Engineering an antibody Fv against a HicA-like toxin

The target was a HicA-like toxin from Orchidvirus: MANEPELVILTSSWEHRLKWEKIRSIAFAIGSDKDSGHSIYVTSHDGSDLTINVLTDLELVEKTIKYVHERRIPYQVRFKQ

The starting heavy chain (HC) and light chain (LC) variable domains, each numbered sequentially, were: VH: QVQLQESGPGLVKPSETLSLTCTVSGFSLRYREHHWVRQAPGKGLEWLGVIFLGGIPNYNTPFTSRLTISVDTSKNQFSLKLSSVTAADTAVYYCARSINWDFEHWGQGTLVTVSS VL: EIVLTQSPDFQSVTPKEKVTITCRASQSVGNDFHWYQQKPDQSPKLLIKHATTLVSGIPSRFSGSGSGTDFTLTINSLEAEDAATYYCQQSRWNYATFGQGTKLEIK

A model of the two together, with the target as the first chain:
Amino acid sequence: MANEPELVILTSSWEHRLKWEKIRSIAFAIGSDKDSGHSIYVTSHDGSDLTINVLTDLELVEKTIKYVHERRIPYQVRFKQ
Amino acid sequence: QVQLQESGPGLVKPSETLSLTCTVSGFSLRYREHHWVRQAPGKGLEWLGVIFLGGIPNYNTPFTSRLTISVDTSKNQFSLKLSSVTAADTAVYYCARSINWDFEHWGQGTLVTVSS
Amino acid sequence: EIVLTQSPDFQSVTPKEKVTITCRASQSVGNDFHWYQQKPDQSPKLLIKHATTLVSGIPSRFSGSGSGTDFTLTINSLEAEDAATYYCQQSRWNYATFGQGTKLEIK
């Protein structure tokens, strides 16, 4: 995923494909326990926003953070309160 | 109550590797950020790095070639290894825990001296 | 790369007076900004989180203000136990930077 032209996020319901060069920043909102939902907020260089709800799939979030980190995309990780 | 405790040798020889462990009690490492911060005698605070979700580290730029932060979830511990130390690495080393980068919990700190 | 510059580096202050410490970020950090107090031989102590939120248990004479690049810590009526070094800290992009510190002494 990190070496592809696109970031690919596969949820149980959707596939999201985002060209790396169009991504300005990503925010990850992590549920505070194992039963809390997680969200990925993608901001594109054109100012548009995409919200991806990944339910309780923390492994998908962790994998996505690793790819974003390797690509040096600005990102934030915040724990929901 | 969250408690953090640094442990490791207080004296390290130049060119060797400084190795410290932080033991966290009260809460799981997975749901918070855990940091290493140091303070040379008479100097300010210097952030070294963080480890969070899935063992993902991020390091302060000057340390990227020498620093490794790792986690042992079974022991609820995270560790620091700083290679090729010099006298400039003499400092009090703190481990810390944050919720969204507000460092509310700190260990008591451990002095590490780099000397022949 | 985000540099925090505190002002002043050192200040000698009379008890009961108002103290203002400033911190400037080299680029915007929003409100991902925090203040700490450190007394000699002690660990740092969080005072203000997210620029303006007073941490539970911290005396109300402490307050924080600002956003973006310019931040201020205020001690409204200095007490003797406030003699310490104060640090600002940002955390905008999963990277922390501390200011160089401001040492307060009592006259």
């Amino acid at each position: 995923m990190a070496n592809e032209p696109e970031l690919v996020i596969l949820t149980s319901s959707w596939e999201h494909r985002l060209k790396w060069e169009k991504i300005r920043s990503i925010a990850f909102a992590i549920g505070s326990d194992k039963d809390s939902g997680h969200s990925i907020y993608v901001t594109s260089h054109d100012g548009s926003d995409l919200t991806i709800n990944v339910l309780t799939d923390l492994e998908l979030v962790e994998k996505t953070i690793k790819y974003v980190h390797e690509r040096r995309i600005p990102y934030q990780v915040r724990f929901k309160q | 109550q969250v408690q953090l405790q640094e442990s490791g040798p207080g004296l390290v020889k130049p060119s060797e590797t400084l190795s410290l462990t932080c033991t966290v009690s009260g809460f799981s490492l997975r749901y918070r950020e855990h940091h290493w911060v140091r303070q040379a005698p008479g100097k300010g605070l210097e952030w070294l790095g963080v480890i969070f979700l899935g063992g993902i580290p991020n390091y302060n730029t000057p340390f990227t070639s020498r620093l490794t932060i790792s986690v042992d979830t079974s022991k609820n511990q995270f560790s620091l290894k700083l290679s090729s130390v010099t006298a400039a690495d003499t400092a009090v080393y703190y481990c810390a825990r944050s919720i969204n980068w507000d460092f509310e919990h700190w260990g008591q700190g451990t002095l590490v001296t780099v000397s022949s | 790369e985000i540099v925090l510059t505190q002002s002043p580096d050192f200040q000698s202050v009379t008890p009961k007076e108002k103290v203002t410490i400033t911190c400037r970020a080299s680029q915007s950090v929003g409100n991902d900004f925090h203040w700490y107090q450190q007394k000699p031989d002690q660990s740092p102590k969080l005072l203000i989180k997210h620029a303006t939120t007073l941490v539970s248990g911290i005396p109300s004479r402490f307050s924080g203000s600002g956003s973006g690049t310019d931040f201020t810590l205020t001690i409204n009526s200095l007490e003797a136990e406030d003699a310490a070094t104060y640090y600002c800290q940002q955390s905008r992009w999963n990277y922390a930077t501390f200011g160089q510190g401001t040492k307060l002494e009592i006259k």

All structures and outcomes described here were computed from a structural model, so they are plausible predictions that no measurement has verified.

The first mutant changed HC arginine 32 to lysine and LC tryptophan 93 to leucine, and came out about level with the starting design in the prediction. The broad tryptophan ring had covered target Ser25, Pro74, Tyr75 and Gln76, whereas leucine packed only against Pro74 and made a backbone hydrogen bond to Gln76. HC Lys32 grazed target Phe79, as arginine had. New packing of HC Tyr31 against target Ile30 may have helped offset the losses. The starting design remained the running best.

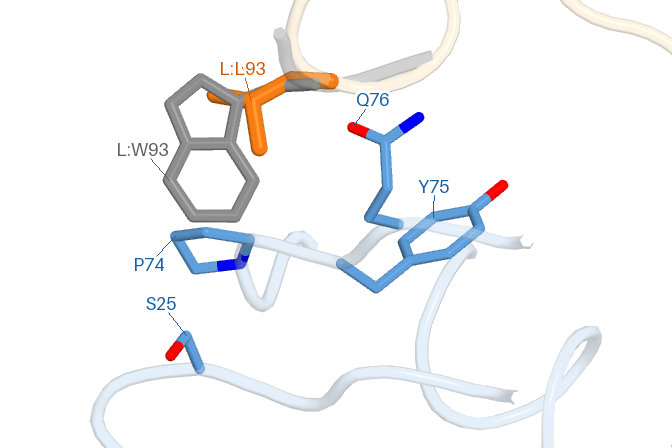
LC tryptophan 93 to leucine, with the old side chain in gray, the new one in orange, and target Ser25, Pro74, Tyr75 and Gln76 in blue. The close-ups each come from a single predicted structure, whose polar contacts are dashed; the discussion ignores those that don't recur across predictions.

Changing HC leucine 53 to valine and LC asparagine 94 to aspartate was predicted to strengthen binding. The shorter valine kept target Ile30 and Glu62 and traded Leu58 for Phe79. LC Asp94 gave up asparagine's hydrogen bonds to the backbone of target Tyr75 and Val77. Elsewhere, HC Arg32 gained a hydrogen bond to the backbone of target Ser32, and HC Ile56 reached target His69. The benefit may have come from this wider resettling, and neither change could be credited alone. This mutant became the running best.

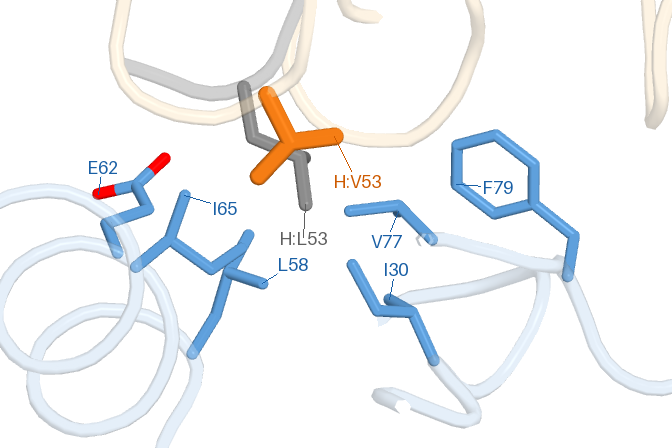
HC leucine 53 to valine, among target Ile30, Leu58, Glu62 and Phe79.

With HC isoleucine 99 to proline, HC aspartate 102 to alanine and LC aspartate 94 to threonine, predicted affinity fell sharply. The model could not place this mutant reliably. HC Ile99 had rested against target Phe79 and Gln81, while the other two residues had made little or no contact. Proline restricts the backbone and may have distorted the HC loop, although its effect was not isolated.

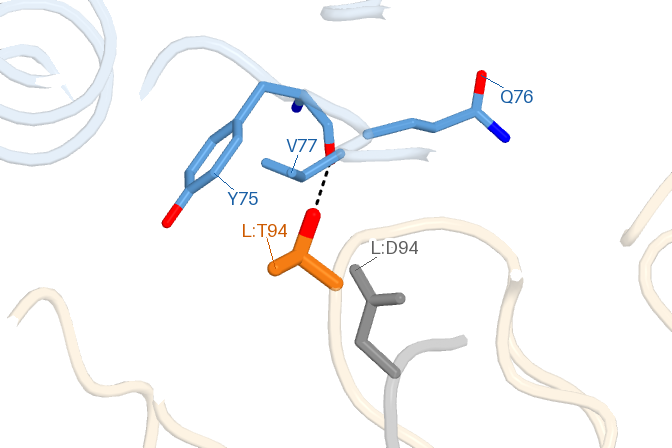
LC aspartate 94 to threonine, beside target Tyr75, Gln76 and Val77.

A mutant combining HC arginine 32 to lysine with LC arginine 92 to leucine was far less likely to bind, by the model. No dependable arrangement of the complex emerged. LC Arg92 had lacked a steady partner, but HC Arg32 had bonded to the backbone of target Ser32. Lysine had been tolerated before that bond formed, so perhaps it could not replace the guanidinium group in this newer role.

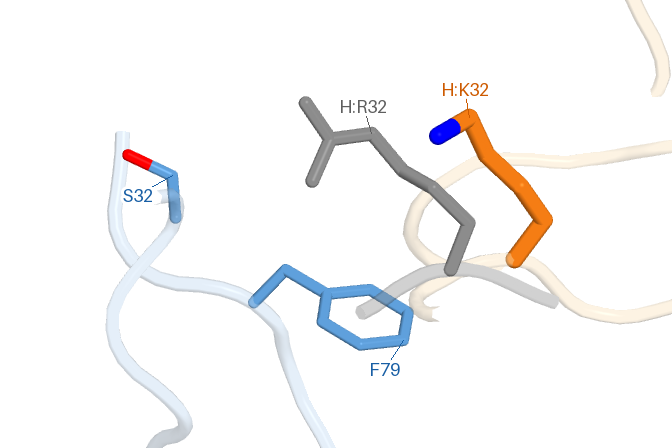
HC arginine 32 to lysine, with target Ser32 and Phe79.

HC tyrosine 31 to serine, together with HC asparagine 100 to tyrosine, came out far behind in the prediction. HC Tyr31 had lain against target Ser32, Asp33, Lys34 and Leu58. HC Asn100 had packed against target Arg78 and Phe79, hydrogen bonding to Gln81 and the Phe79 backbone. The new contacts were uncertain, but removing a ring at one site and replacing a compact amide with a ring at the other could have disrupted both patches.

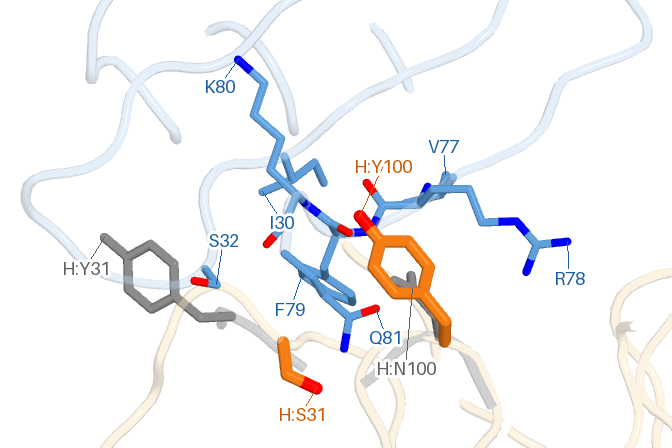
HC asparagine 100 to tyrosine and tyrosine 31 to serine, overlaid on the running best's pose near target Ser32, Arg78, Phe79 and Gln81.

The next mutant carried HC arginine 30 to tyrosine and LC aspartate 32 to tryptophan, and its predicted affinity fell. HC Arg30 had formed a salt bridge with target Glu62 and leaned on Leu58, but tyrosine found no lasting partner. LC Trp32 packed against target Arg78, which aspartate had only brushed. That added surface apparently did not repay the loss of the charge pair and of the bond from HC Arg32 to target Ser32.

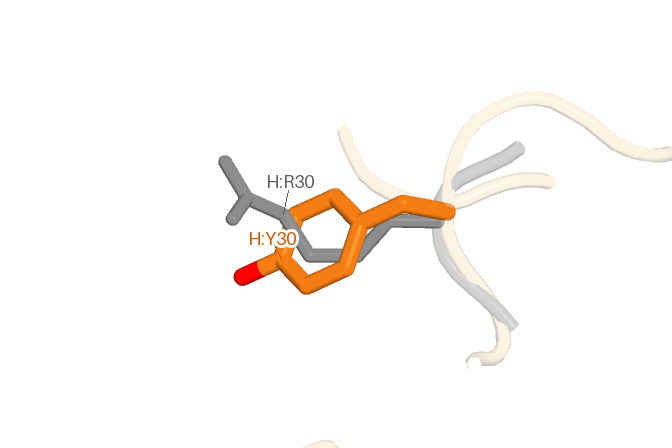
HC arginine 30 to tyrosine, with the old binder overlaid on the new pose and no target residue near enough to draw.

HC valine 53 to leucine and HC glutamate 104 to glutamine were together predicted to weaken binding greatly. Valine had touched target Ile30, Glu62 and Phe79, whereas leucine kept only Glu62, and HC Ile56 lost target His69. HC position 104 made no steady contact in either form. Lost hydrophobic packing was a plausible cause in this setting, though an indirect effect of removing the charge could not be excluded.

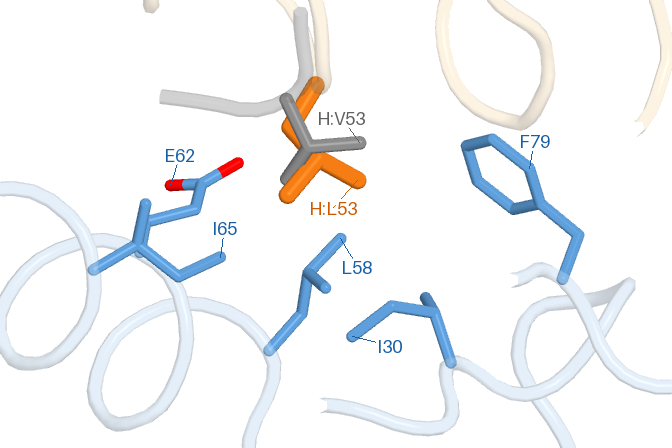
HC valine 53 to leucine, with target Ile30, Leu58, Glu62, Ile65 and Phe79.

When HC tyrosine 31 to serine was paired with LC histidine 50 to leucine, predicted affinity dropped steeply. The model found no convincing fit. LC His50 had made no stable contact, so suspicion fell on HC Ser31, which was probably too small to span the target's Ser32 to Lys34 loop and Leu58 as tyrosine had.

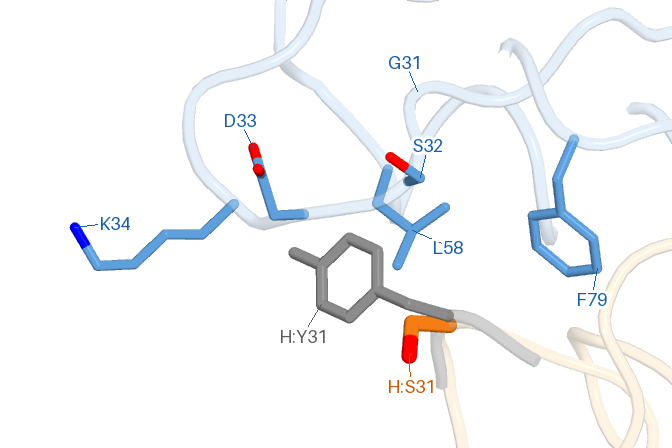
HC tyrosine 31 to serine, overlaid on the running best's pose near target Ser32, Asp33, Lys34 and Leu58.

Changing HC asparagine 100 to leucine and LC aspartate 94 to asparagine left the mutant far behind in the prediction. Its position on the target was unresolved. The LC change merely restored a starting residue, which made the HC change the likelier cause. Leucine is close to asparagine in size, but its side chain cannot hydrogen bond to target Gln81 or the Phe79 backbone.

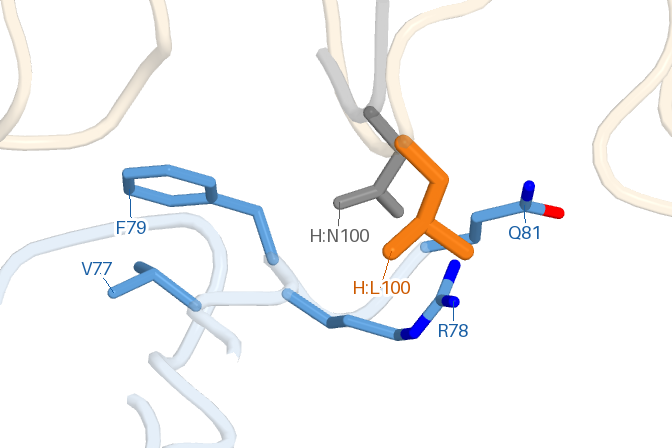
HC asparagine 100 to leucine, beside target Val77, Arg78, Phe79 and Gln81.

HC phenylalanine 27 to aspartate with HC tyrosine 31 to phenylalanine left predicted affinity essentially unchanged. HC Phe31 kept target Ser32 and Leu58 and exchanged Asp33 and Lys34 for the hydrophobic Ile30 and Phe79. HC position 27 lost only a glancing touch on target Ser32. This suggested that the ring at HC position 31 mattered more than its hydroxyl. Neither change was carried forward.

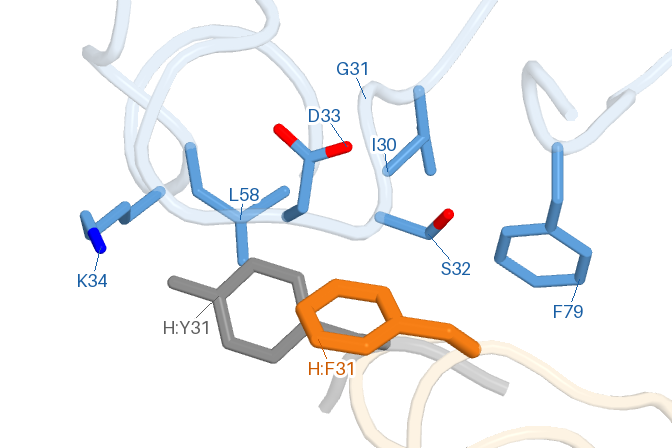
HC tyrosine 31 to phenylalanine, with target Ile30 through Lys34, Leu58 and Phe79.

A mutant with HC tyrosine 31 to phenylalanine and HC arginine 32 to alanine was less likely to bind, by the model. Alanine lost the hydrogen bond to the backbone of target Ser32, and HC Phe31 now only skimmed that loop and target Phe79. Since phenylalanine had just been tolerated, losing arginine was the more probable cause, perhaps because its bond helped seat the neighboring ring.

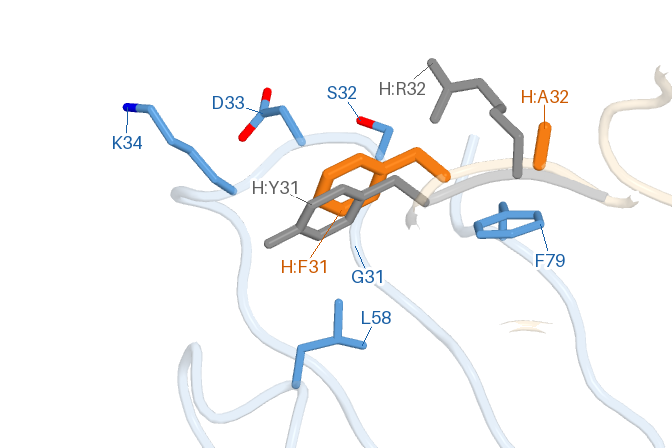
HC tyrosine 31 to phenylalanine and arginine 32 to alanine, near target Gly31, Ser32, Asp33 and Phe79.

Combining HC isoleucine 56 to valine, LC aspartate 32 to isoleucine and LC aspartate 94 to serine was predicted to weaken binding severely. No trustworthy complex was obtained. HC Ile56 had lain along a target helix at Ile65, Lys66 and His69, while the LC aspartates had lightly touched target Tyr75, Gln76 and Arg78. Shorter reach toward the helix and less negative charge near Arg78 could both have contributed.

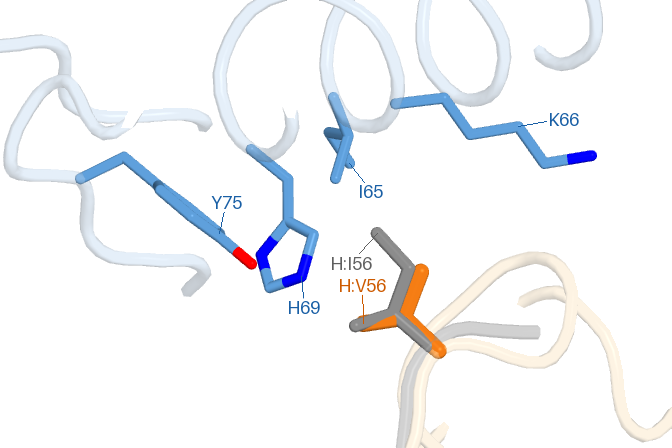
HC isoleucine 56 to valine, overlaid on the running best's pose near target Ile65, Lys66, His69 and Tyr75.

With HC isoleucine 56 to serine and HC tryptophan 101 to leucine, the design came out far behind in the prediction. Its placement was again uncertain. A small polar serine would be a poor substitute for isoleucine against the target helix. HC Trp101 had only grazed target Arg78, but so large a residue may also have supported its own loop.

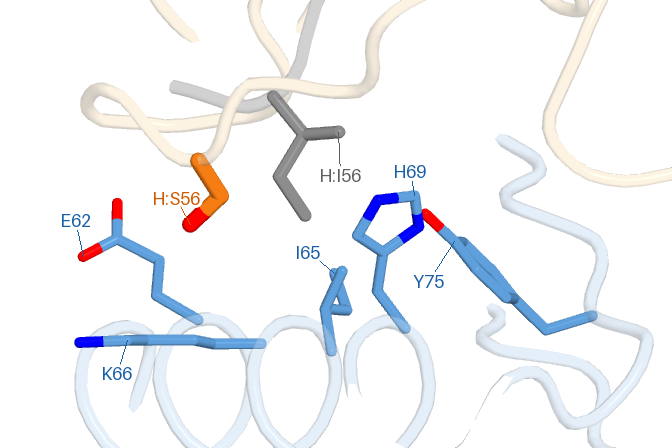
HC isoleucine 56 to serine, with target Glu62, Ile65, Lys66 and His69.

Another mutant joined HC phenylalanine 27 to lysine, HC asparagine 100 to isoleucine and LC aspartate 94 to methionine. Predicted affinity fell a long way, and the model settled on no clear binding mode. Of the original residues, only HC Asn100 had been closely engaged. As with tyrosine and leucine there, losing the amide that faced target Phe79 and Gln81 was a reasonable, though unisolated, explanation.

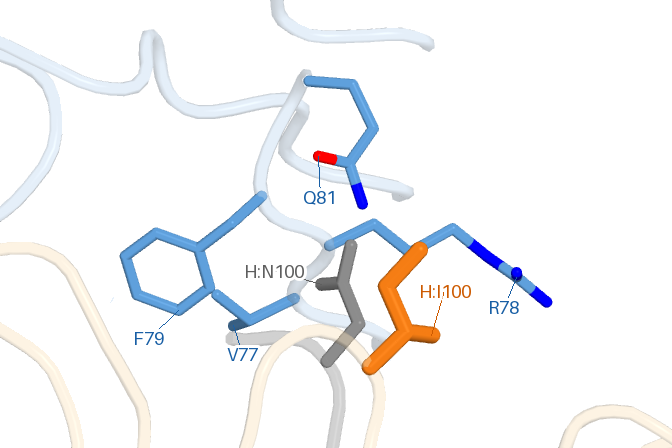
HC asparagine 100 to isoleucine, with target Val77, Arg78, Phe79 and Gln81.

HC valine 53 to leucine, HC glycine 54 to histidine and LC arginine 92 to leucine together came out ahead in the prediction. Glycine had scarcely reached the target helix, whereas HC His54 hydrogen bonded to target Glu62 and packed against it and Phe79. LC Leu92 gained a backbone hydrogen bond to target Gln76, and HC Tyr31 gained target Ile30 and Phe79. Meanwhile HC Leu53 only brushed Glu62, and HC Arg30 lost its salt bridge to that residue. Histidine may have taken over as the glutamate's partner, which could explain why both leucines fared better here than in earlier mutants. All three changes entered the new running best.

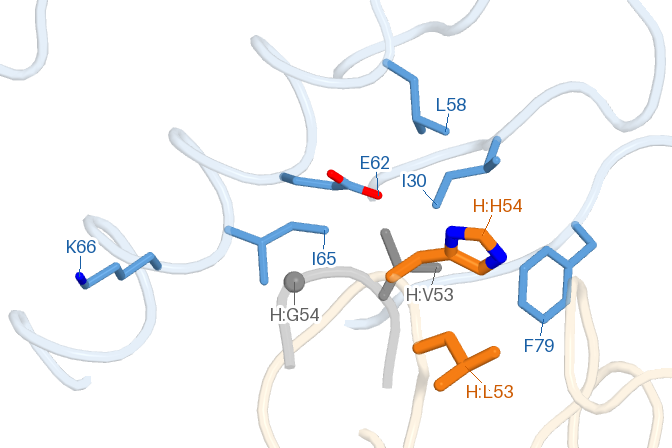
HC glycine 54 to histidine and valine 53 to leucine, among target Ile30, Leu58, Glu62, Lys66 and Phe79.

On this background, HC tyrosine 31 to valine and LC tryptophan 93 to threonine made binding far less likely, by the model. The mutant could not be positioned with confidence. The tyrosine had covered target Ile30, Ser32 and Phe79, and the tryptophan target Ser25, Pro74, Tyr75 and Gln76. Small branched side chains probably could not fill the space these rings left.

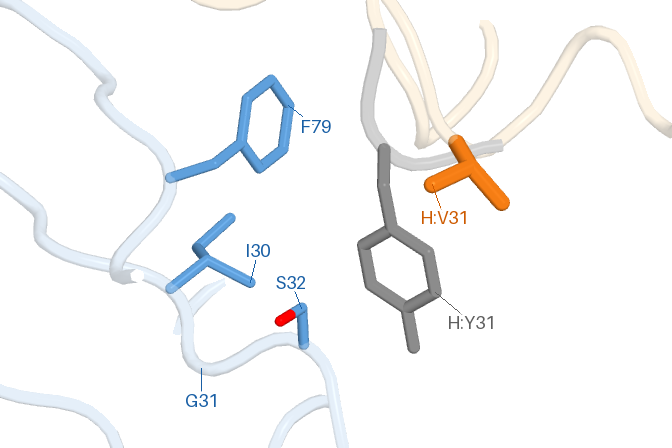
HC tyrosine 31 to valine, overlaid on the running best's pose near target Ile30, Gly31, Ser32 and Phe79.

After HC phenylalanine 52 to leucine and HC proline 57 to threonine, predicted affinity rose. Their own contacts did not explain it: leucine met target Val77 as phenylalanine had, and threonine, like proline, hardly reached target His69. However, HC Leu53 now packed against target Leu58, Glu62 and Phe79, while HC His54 released Phe79 and HC Ile56 released His69. A smaller neighbor or a freer backbone may have let the loop reseat. Both changes were kept in the running best.

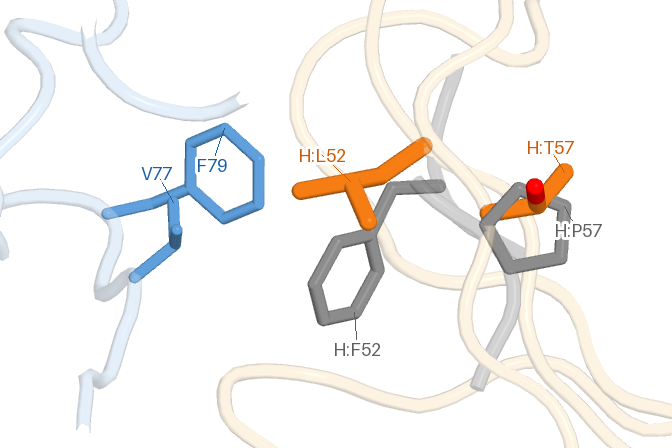
HC phenylalanine 52 to leucine and proline 57 to threonine, with target Val77 and Phe79.

HC tyrosine 31 to isoleucine with HC tryptophan 101 to valine was predicted to weaken binding greatly. The model gave no reliable complex. Isoleucine is hydrophobic but lacks the flat face that tyrosine had presented to target Ile30, Ser32 and Phe79. HC Trp101 had only skimmed target Val77 and Arg78, yet both mutants that replaced it fared badly, so a structural role remained possible.

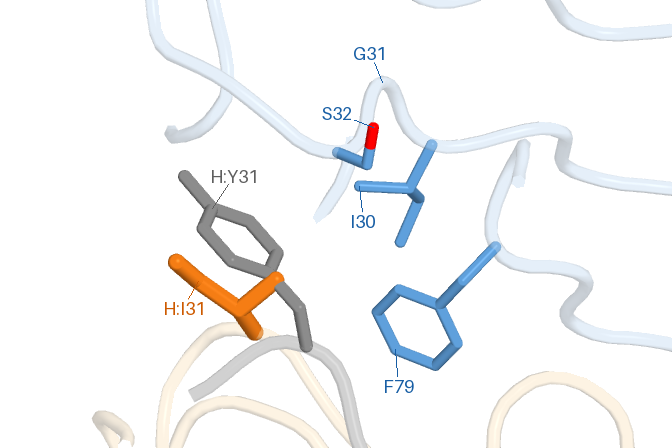
HC tyrosine 31 to isoleucine, beside target Ile30, Gly31, Ser32 and Phe79.

The best design overall therefore carried HC Leu52, His54 and Thr57 with LC Leu92 and Asp94, HC position 53 having returned to leucine. It came out far ahead of the start in the prediction, with an interface modelled at moderate confidence.

Its sequence was: VH: QVQLQESGPGLVKPSETLSLTCTVSGFSLRYREHHWVRQAPGKGLEWLGVILLHGITNYNTPFTSRLTISVDTSKNQFSLKLSSVTAADTAVYYCARSINWDFEHWGQGTLVTVSS VL: EIVLTQSPDFQSVTPKEKVTITCRASQSVGNDFHWYQQKPDQSPKLLIKHATTLVSGIPSRFSGSGSGTDFTLTINSLEAEDAATYYCQQSLWDYATFGQGTKLEIK

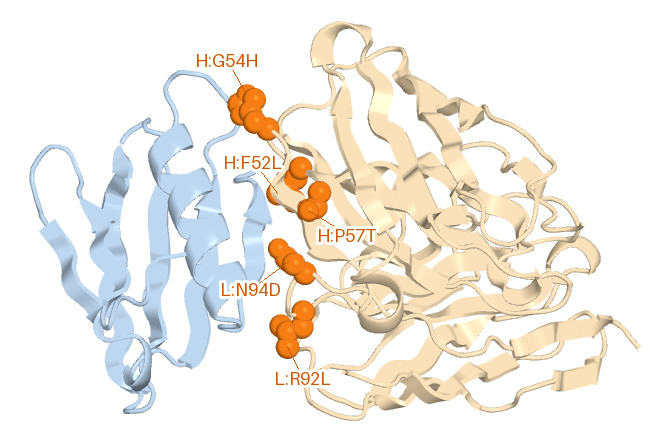
The whole final complex, with the target in pale blue, the binder in pale orange and side chains that differ from the start as orange spheres.

Overall, the predictions favored a binder that gripped both the target's Tyr75 to Phe79 strand and its Leu58 to His69 helix. Along the strand, they favored a small amide at HC position 100 for the Phe79 backbone and a hydrophobic residue at HC position 52 against Val77. In the final model, LC Asp32 and Asp94 formed salt bridges with target Arg78, LC positions 91 and 92 added backbone hydrogen bonds, and LC Trp93 covered the patch around target Pro74, where leucine had also been tolerated. Along the helix, the preference was for aliphatic side chains at HC positions 53 and 56 and a polar partner for target Glu62, finally HC His54. An aromatic ring at HC position 31 suited target Ile30, Ser32 and Phe79.

The predictions disfavored mutants with a nonaromatic residue at HC position 31, a hydrophobic or aromatic one at HC position 100, or smaller replacements for HC Ile56 and Trp101. Because every mutant combined changes, each of these preferences remained an inference.